Nanobody substitutions against a Bacteroidota histidine phosphatase family protein

The target is a histidine phosphatase family protein from Bacteroidota, possibly a single domain: MKELYLIRHGETDLNKKGIVQGRGVNSSLNETGRRQAAQFHEQYKEAGFEKIYISSLLRTYESIEPFVQMDIPVERFAELDEISWGRHEGQVSGNSYREFHDLIKAWKQGQVSNRISGGESPLEVQERLQIFLKHLDQTEEKKVLICSHGRSMRILLCTLFNRTLQEMDAYPHHNLCLYVVRWDGHDARMIRENDLSHLHA

The starting binder is a nanobody, numbered sequentially along its chain: QVQLQESGGGLVQAGGSLRLSCAASGSLFSLYNFGWYRQAPGKEREFVAAIASGGITYYADSVKGRFTISRDNAKNTVYLQMNSLKPEDTAVYYCAVGTYGIYDLDYWGQGTQVTVSS

Folding the sequences together gives this model.
């Protein structure tokens, strides 16, 4: 039985502007995001994490950077990367609304193999997250911190709870939100959902 | 879950003004991106305006210079000021909210009718 602490990376300037980042944008945390990371660390520095997992993207490393000096092993998995949004990454235009809206609607209707051109589908993201979960199930550590992204976290939660991907939007998220899940390699139990109590103004 | 309630719609003559309001439930208002969308009979829903959590605004070309989106975090309310209204602006106007990209919307209001007569 493992206790998984799942966090979304802290705020970036692109988050603040409402611009999707995806797998192909390697942005840094802004000042607010660094403060969020410090606040999470202040609350959870004594939680007893035995291992920390991050994606390949800089913003996930920066979100757990306050833990780096604590002799906790940190391991990077590209499988934890955000969904690739293809040509929508880093842009906001009136033309992109319809394509994005139609895609999200299609996913809610069960068409989870659909993708933005050059990007990834939720199904493809799930397939790589299952590689990560297979690794995690084979490890000895019992309490672990995992830092990932908005869409990847929703897909991860669906996978942990054996829910269909069309239900992924049932899981709310915010920058540096926390989900705590107990997982035995097959079944999951939610302990905390979208917990923001460590964040202060 | 966030609940959204639009108000301020109605009948107005061309060239007139209306202000729409969208009241949002919950304590997380300042973290959300908000948008206004509209749908005319027989047409697909289209983007009108959006305001990101950081306050940056975006507008459809058809409304730039005439419409202004704003937010009041203390009142948990988003506004759409609509000036120089045209018959083509006639539609049901929807407020929407999300926590990710400006067009990735998680929750929608029920809509308010705006009718612009010639």

Nothing here is measured; all structures and outcomes are computed predictions.

1. Problem: Binder N33 grazes target G18, and binder A52 rests against target K17. Do N33Q and A52G give the target a stronger predicted partner than the starting design? Solution: No, a far weaker one. The variant cannot be placed reliably, so contacts do not explain the loss, and neither substitution can be singled out. The starting design remains the current lead.

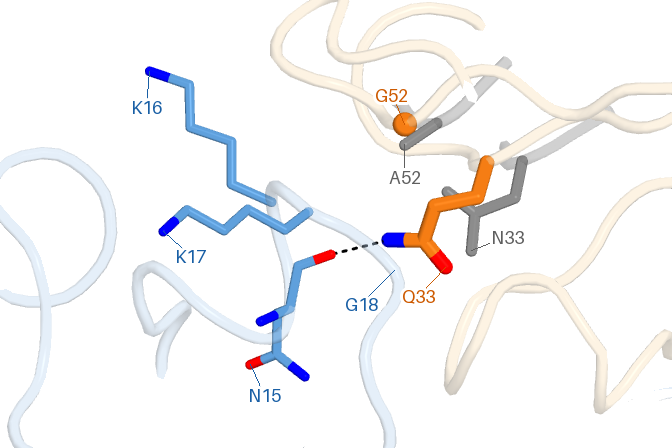
N33Q and A52G near target N15, K16, K17 and G18, with old side chains gray, new ones orange and target residues blue. Throughout, dashed lines are the polar contacts of just the one model drawn; the description keeps to bonds found in a majority of the models.

2. Problem: In CDR3, I102 touches target G18 and V92 and shares a backbone hydrogen bond with G18. How does I102R change predicted binding? Solution: It erodes binding severely and is dropped. No dependable bound arrangement emerges; a long, charged side chain may suit this small nonpolar patch poorly.

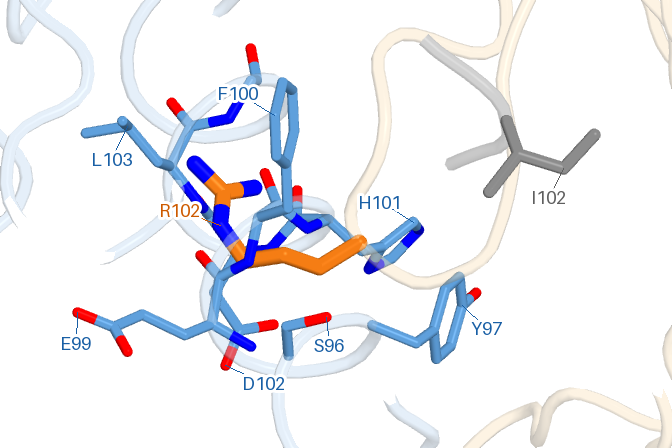
I102R, overlaid on the earlier pose, near target S96, Y97 and F100.

3. Problem: Binder G54, in CDR2, shares a backbone hydrogen bond with target K16, while binder D106, in CDR3, forms a salt bridge with target R154. Is binding expected to improve with G54E and D106E? Solution: No, it is much worse, and both are discarded. Yet both interactions survive, E54 leans on target K16 and K17, and E106 adds a hydrogen bond to target H173. These contacts leave the decline unexplained.

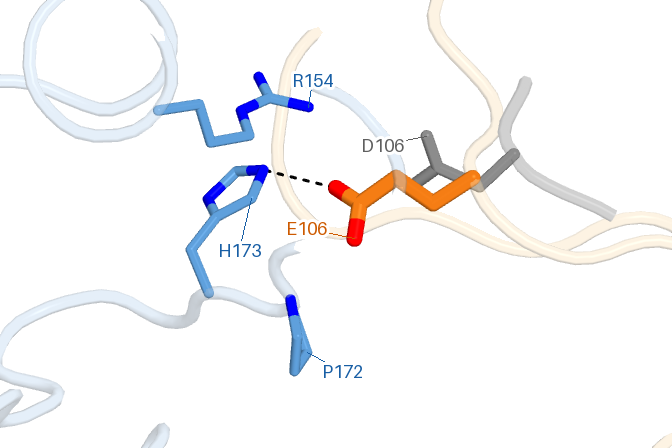
D106E beside target R154, P172 and H173.

4. Problem: In CDR2, Y58 hydrogen-bonds to the backbone of target K17 and lies against V92. Does Y58K make a stronger predicted partner than the current lead? Solution: No, a weaker one, so tyrosine stays. Lysine only brushes target V92, binder I102 and Y103 lose their packing there, and Y103 loses its hydrogen bond to target S93. The aromatic ring probably supports this whole cluster.

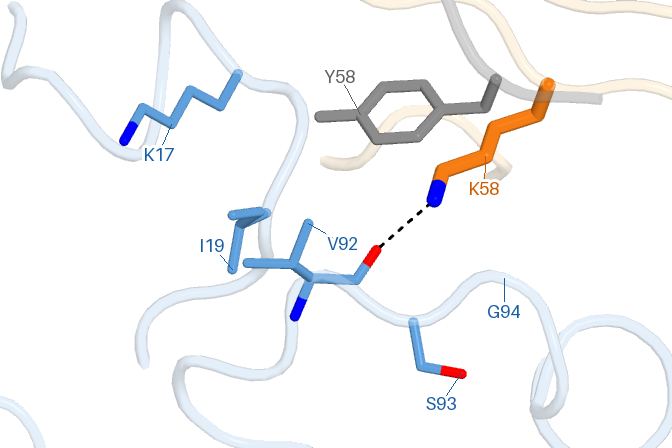
Y58K with target K17, V92 and S93.

5. Problem: Binder A52 contacts target K17. In CDR3, Y103 nestles among target V92, S96, Y97 and F100 and hydrogen-bonds to the S93 backbone. What do A52E and Y103H do to modelled binding? Solution: They erode it sharply and are set aside. The binder's placement becomes uncertain. Glutamate might crowd a tight spot, or histidine might be too polar for a largely hydrophobic patch; this step cannot separate the two.

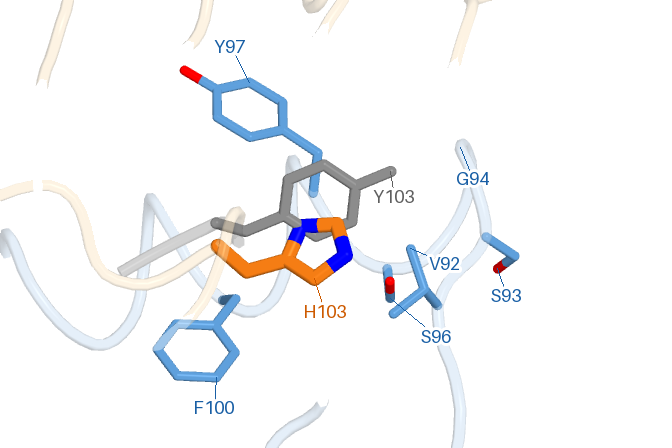
Y103H, overlaid on the earlier pose, among target V92, S96, Y97 and F100.

6. Problem: Take the same binder residues, A52 against target K17 and Y103 against the patch around target Y97. Is the binder predicted to bind better with A52S and Y103F? Solution: Yes, better, and this becomes the current lead. S52 keeps the K17 contact and adds a hydrogen bond to the backbone of target K16. F103 retains the ring's packing but gives up the bond to target S93. That bond thus seems dispensable here, though either substitution could supply the gain.

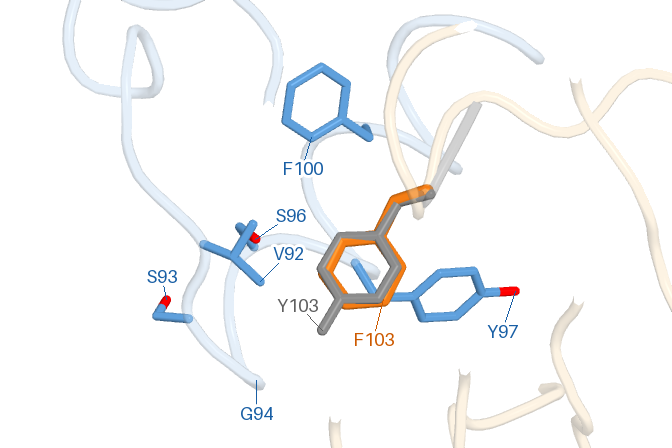
Y103F among target V92, S93, S96, Y97 and F100.

7. Problem: Binder I102 sits against target G18 and V92, bonded to the G18 backbone. Does I102S offer the target a stronger predicted partner? Solution: No, a much weaker one, with no trustworthy placement, so isoleucine stays. Since both large arginine and small serine fare badly, hydrophobic character and shape probably matter more than size alone.

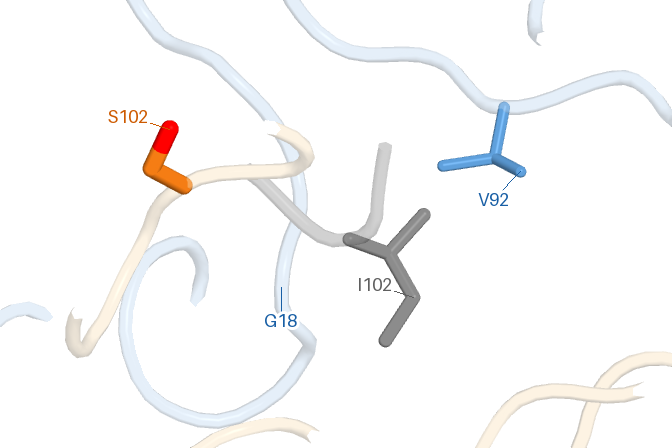
I102S, overlaid on the earlier pose, beside target G18 and V92.

8. Problem: Binder S52 bonds to target K16 and touches K17, while G101 in CDR3 skims target G18 and V20. How do S52G and G101N change computed binding? Solution: They erode it greatly and are not kept. No reliable complex is available to show why. Removing the serine hydroxyl could matter, as could losing a glycine that lets the loop turn tightly.

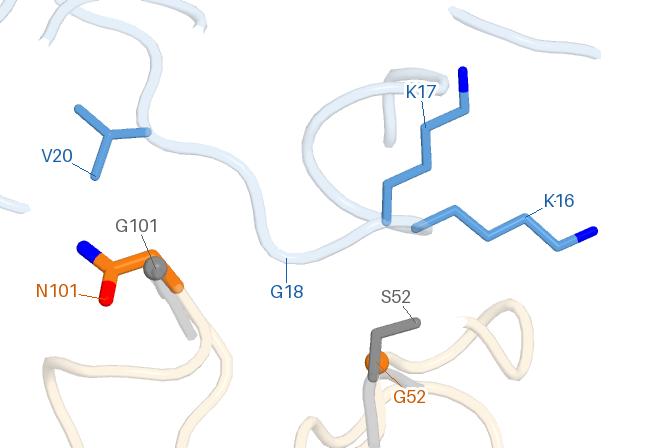
S52G and G101N near target K16, K17, G18 and V20.

9. Problem: In CDR1, L28 rests on target H174 and L196. Is predicted binding better with L28T? Solution: No, about the same, and the current lead stands. The shorter threonine hardly reaches either residue, suggesting that leucine's packing contributes little.

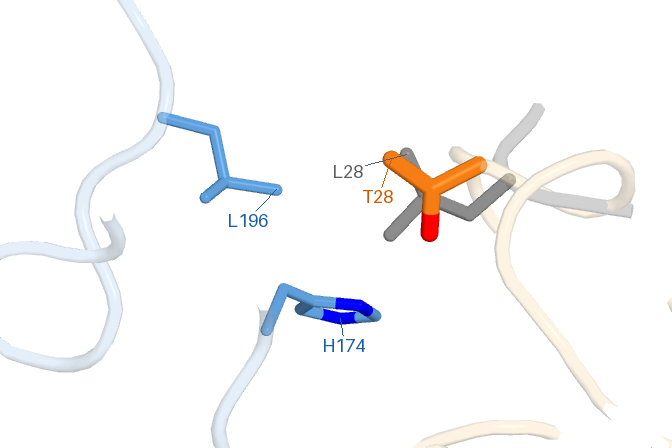
L28T beside target H174 and L196.

10. Problem: Binder L28 contacts target H174 and L196; T99, in CDR3, touches target H174 and hydrogen-bonds to the H173 backbone. Do L28H and T99S make a stronger predicted partner? Solution: Yes, a stronger one, and both are carried forward. H28 lies against target L196. S99 keeps the H173 bond, gives up packing on H174 and gains a hydrogen bond from its backbone to target R8. Binder Y32 also gains one to target H174. Removing threonine's methyl group may let these polar groups settle together, but neither substitution is tested alone.

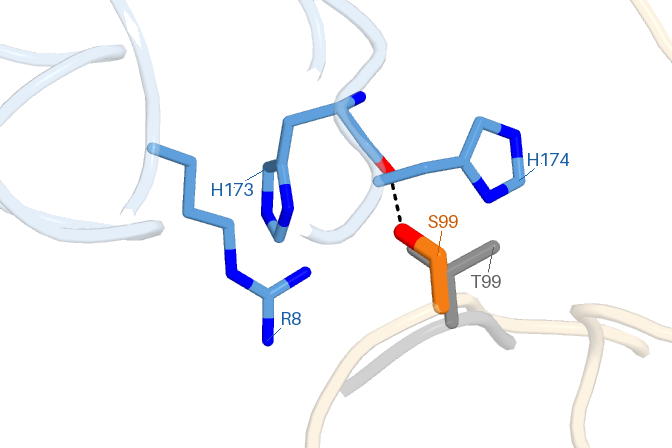
T99S with target R8, H173 and H174.

11. Problem: In CDR2, S53 makes only glancing contact with target N15 and K16. What does S53K do to predicted binding? Solution: It boosts binding and joins the current lead. Lysine lies along target E11, N15 and K16, forming a salt bridge with E11 and a hydrogen bond with N175. Its length and positive charge probably engage partners beyond serine's reach.

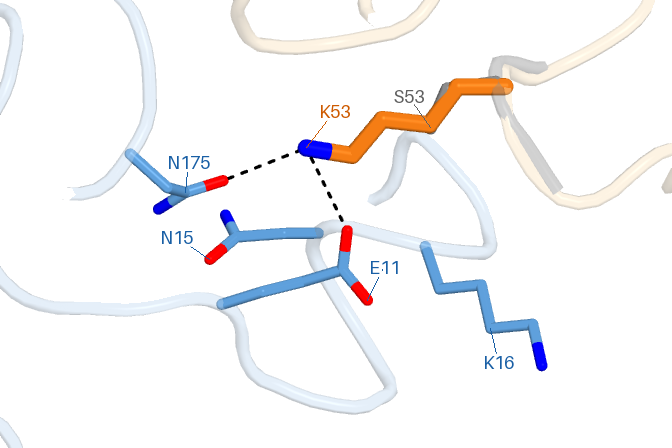
S53K among target E11, N15, K16 and N175.

12. Problem: In CDR1, L31 leans on target H174. Is the binder expected to bind better with L31M? Solution: No, about the same, so leucine stays. Methionine makes the same contact, suggesting that either hydrophobic side chain can cover the histidine ring.

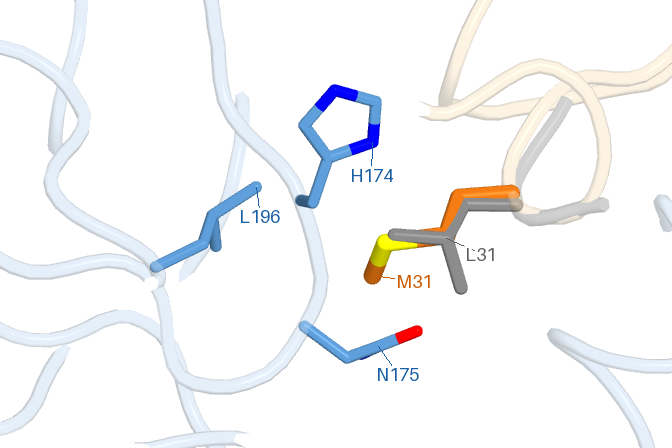
L31M near target H174, N175 and L196.

13. Problem: At the end of CDR3, Y107 just brushes target P172. Does Y107H give the target a stronger predicted partner? Solution: No, an equivalent one, and the current lead is unchanged. Histidine makes no lasting target contact, and there was probably little to lose at this position.

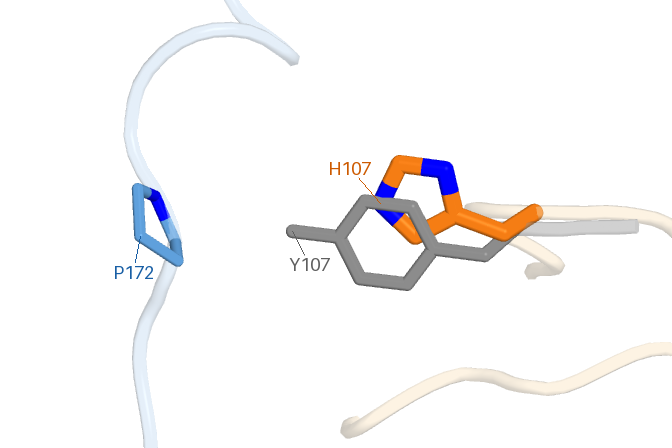
Y107H beside target P172.

14. Problem: Binder K53 engages target E11, N15, K16 and N175, and its neighbour G54 bonds to the target's K16 backbone. How do K53R and G54F change modelled binding? Solution: They erode it heavily and are discarded. The variant finds no convincing position on the target. Arginine preserves the charge, so added bulk or altered geometry at either site is a plausible cause.

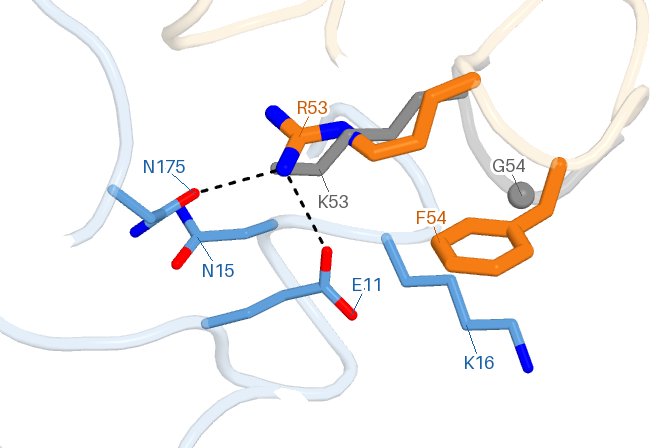
K53R and G54F near target E11, N15, K16 and N175.

15. Problem: Binder G54 bonds to target K16, and D104 in CDR3 forms a salt bridge with target R151. Is predicted binding better with G54Y and D104V? Solution: No, far worse, and neither is kept. Y54 hydrogen-bonds to target E11, V104 meets target W85 and F100, and other contacts appear. However, the R151 salt bridge and the backbone bond at position 54 vanish, binder S52 and K53 lose some packing, and binder Y32 loses its bond to target H174. The new contacts apparently cannot replace these well-matched ones.

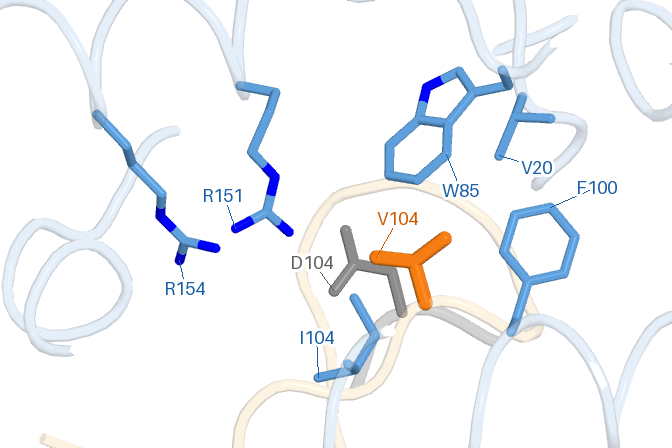
D104V among target W85, F100, R151 and R154.

16. Problem: Binder S52 contacts target K16 and K17, while binder G101 lightly touches target G18 and V20. Do S52G and G101Q yield a stronger predicted partner? Solution: No, a far weaker one that cannot be placed with confidence, so the current lead holds. Every variant with G52 fares badly, but each carries a second substitution, leaving the cause unresolved.

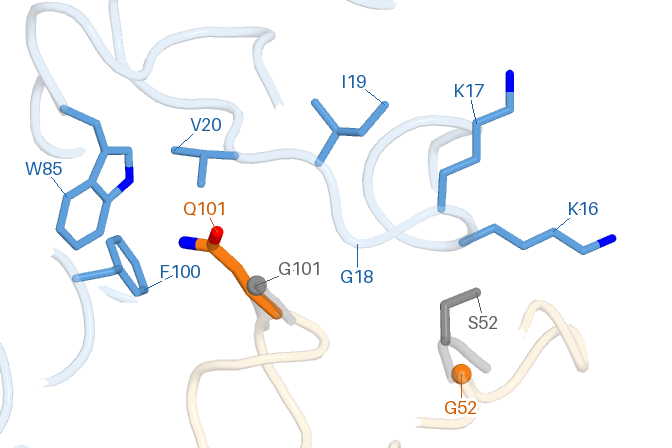
G101Q and S52G near target K16, K17, G18, V20 and W85.

17. Problem: Binder S99 bonds to target R8 and H173. Next to it, Y100 fits against target V20, W85 and H173 and hydrogen-bonds to E82 and W85. How do S99A and Y100E change predicted binding? Solution: They leave it about as it is and are not adopted. A99 keeps the backbone bond to target R8. E100 forms salt bridges with target R8 and R154 and a hydrogen bond with H173, but approaches the negatively charged E82. The new attractions may offset that repulsion and the lost aromatic packing.

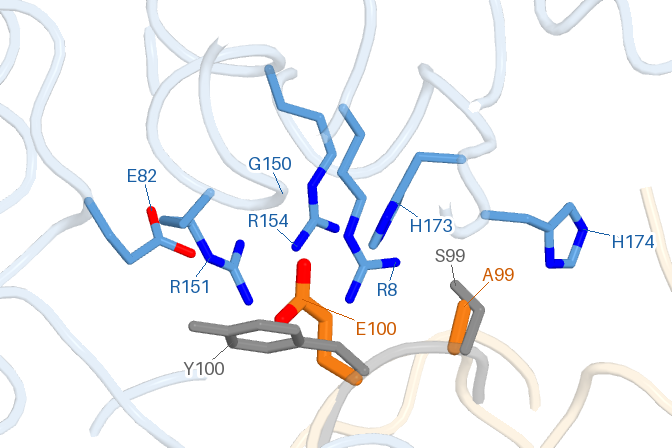
Y100E and S99A among target R8, E82, R154 and H173.

The best design carries L28H, A52S, S53K, T99S and Y103F, and is predicted to bind far better than the start, with a confidently modelled interface.

Its sequence is: QVQLQESGGGLVQAGGSLRLSCAASGSHFSLYNFGWYRQAPGKEREFVAAISKGGITYYADSVKGRFTISRDNAKNTVYLQMNSLKPEDTAVYYCAVGSYGIFDLDYWGQGTQVTVSS

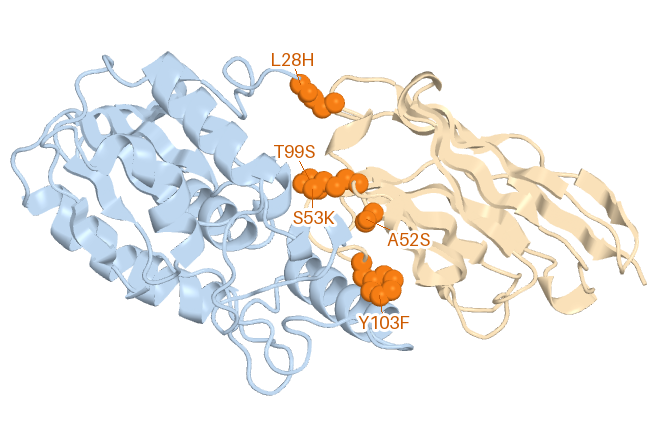
The final complex, with the target pale blue, the binder pale orange and side chains that differ from the start as orange spheres.

What does this target want from a binder? In CDR3, the predictions favor hydrophobic I102 beside target G18, a phenyl ring at 103 against target V92, Y97 and F100, and aspartates at 104 and 106 facing target R151 and R154. A small residue at binder position 99 goes with a backbone bond to target R8. Binder Y100 fits against target W85, though glutamate serves about equally when paired with A99.

In CDR2, they favor a small hydrogen-bond donor at 52 for the target's K16 backbone, a long positive lysine at 53 for target E11, and aromatic Y58 against target V92. In CDR1, L31 and Y32 cover target H174, with some latitude at binder positions 28 and 31. Framework Y37 and F47 meet target Y97, and framework E44 pairs with target R98, although these are never varied.

The predictions argue against arginine or serine at binder position 102 and lysine at 58. More tentatively, since the evidence comes from paired substitutions, they also discourage glycine at 52 and larger residues in place of binder G54 or G101.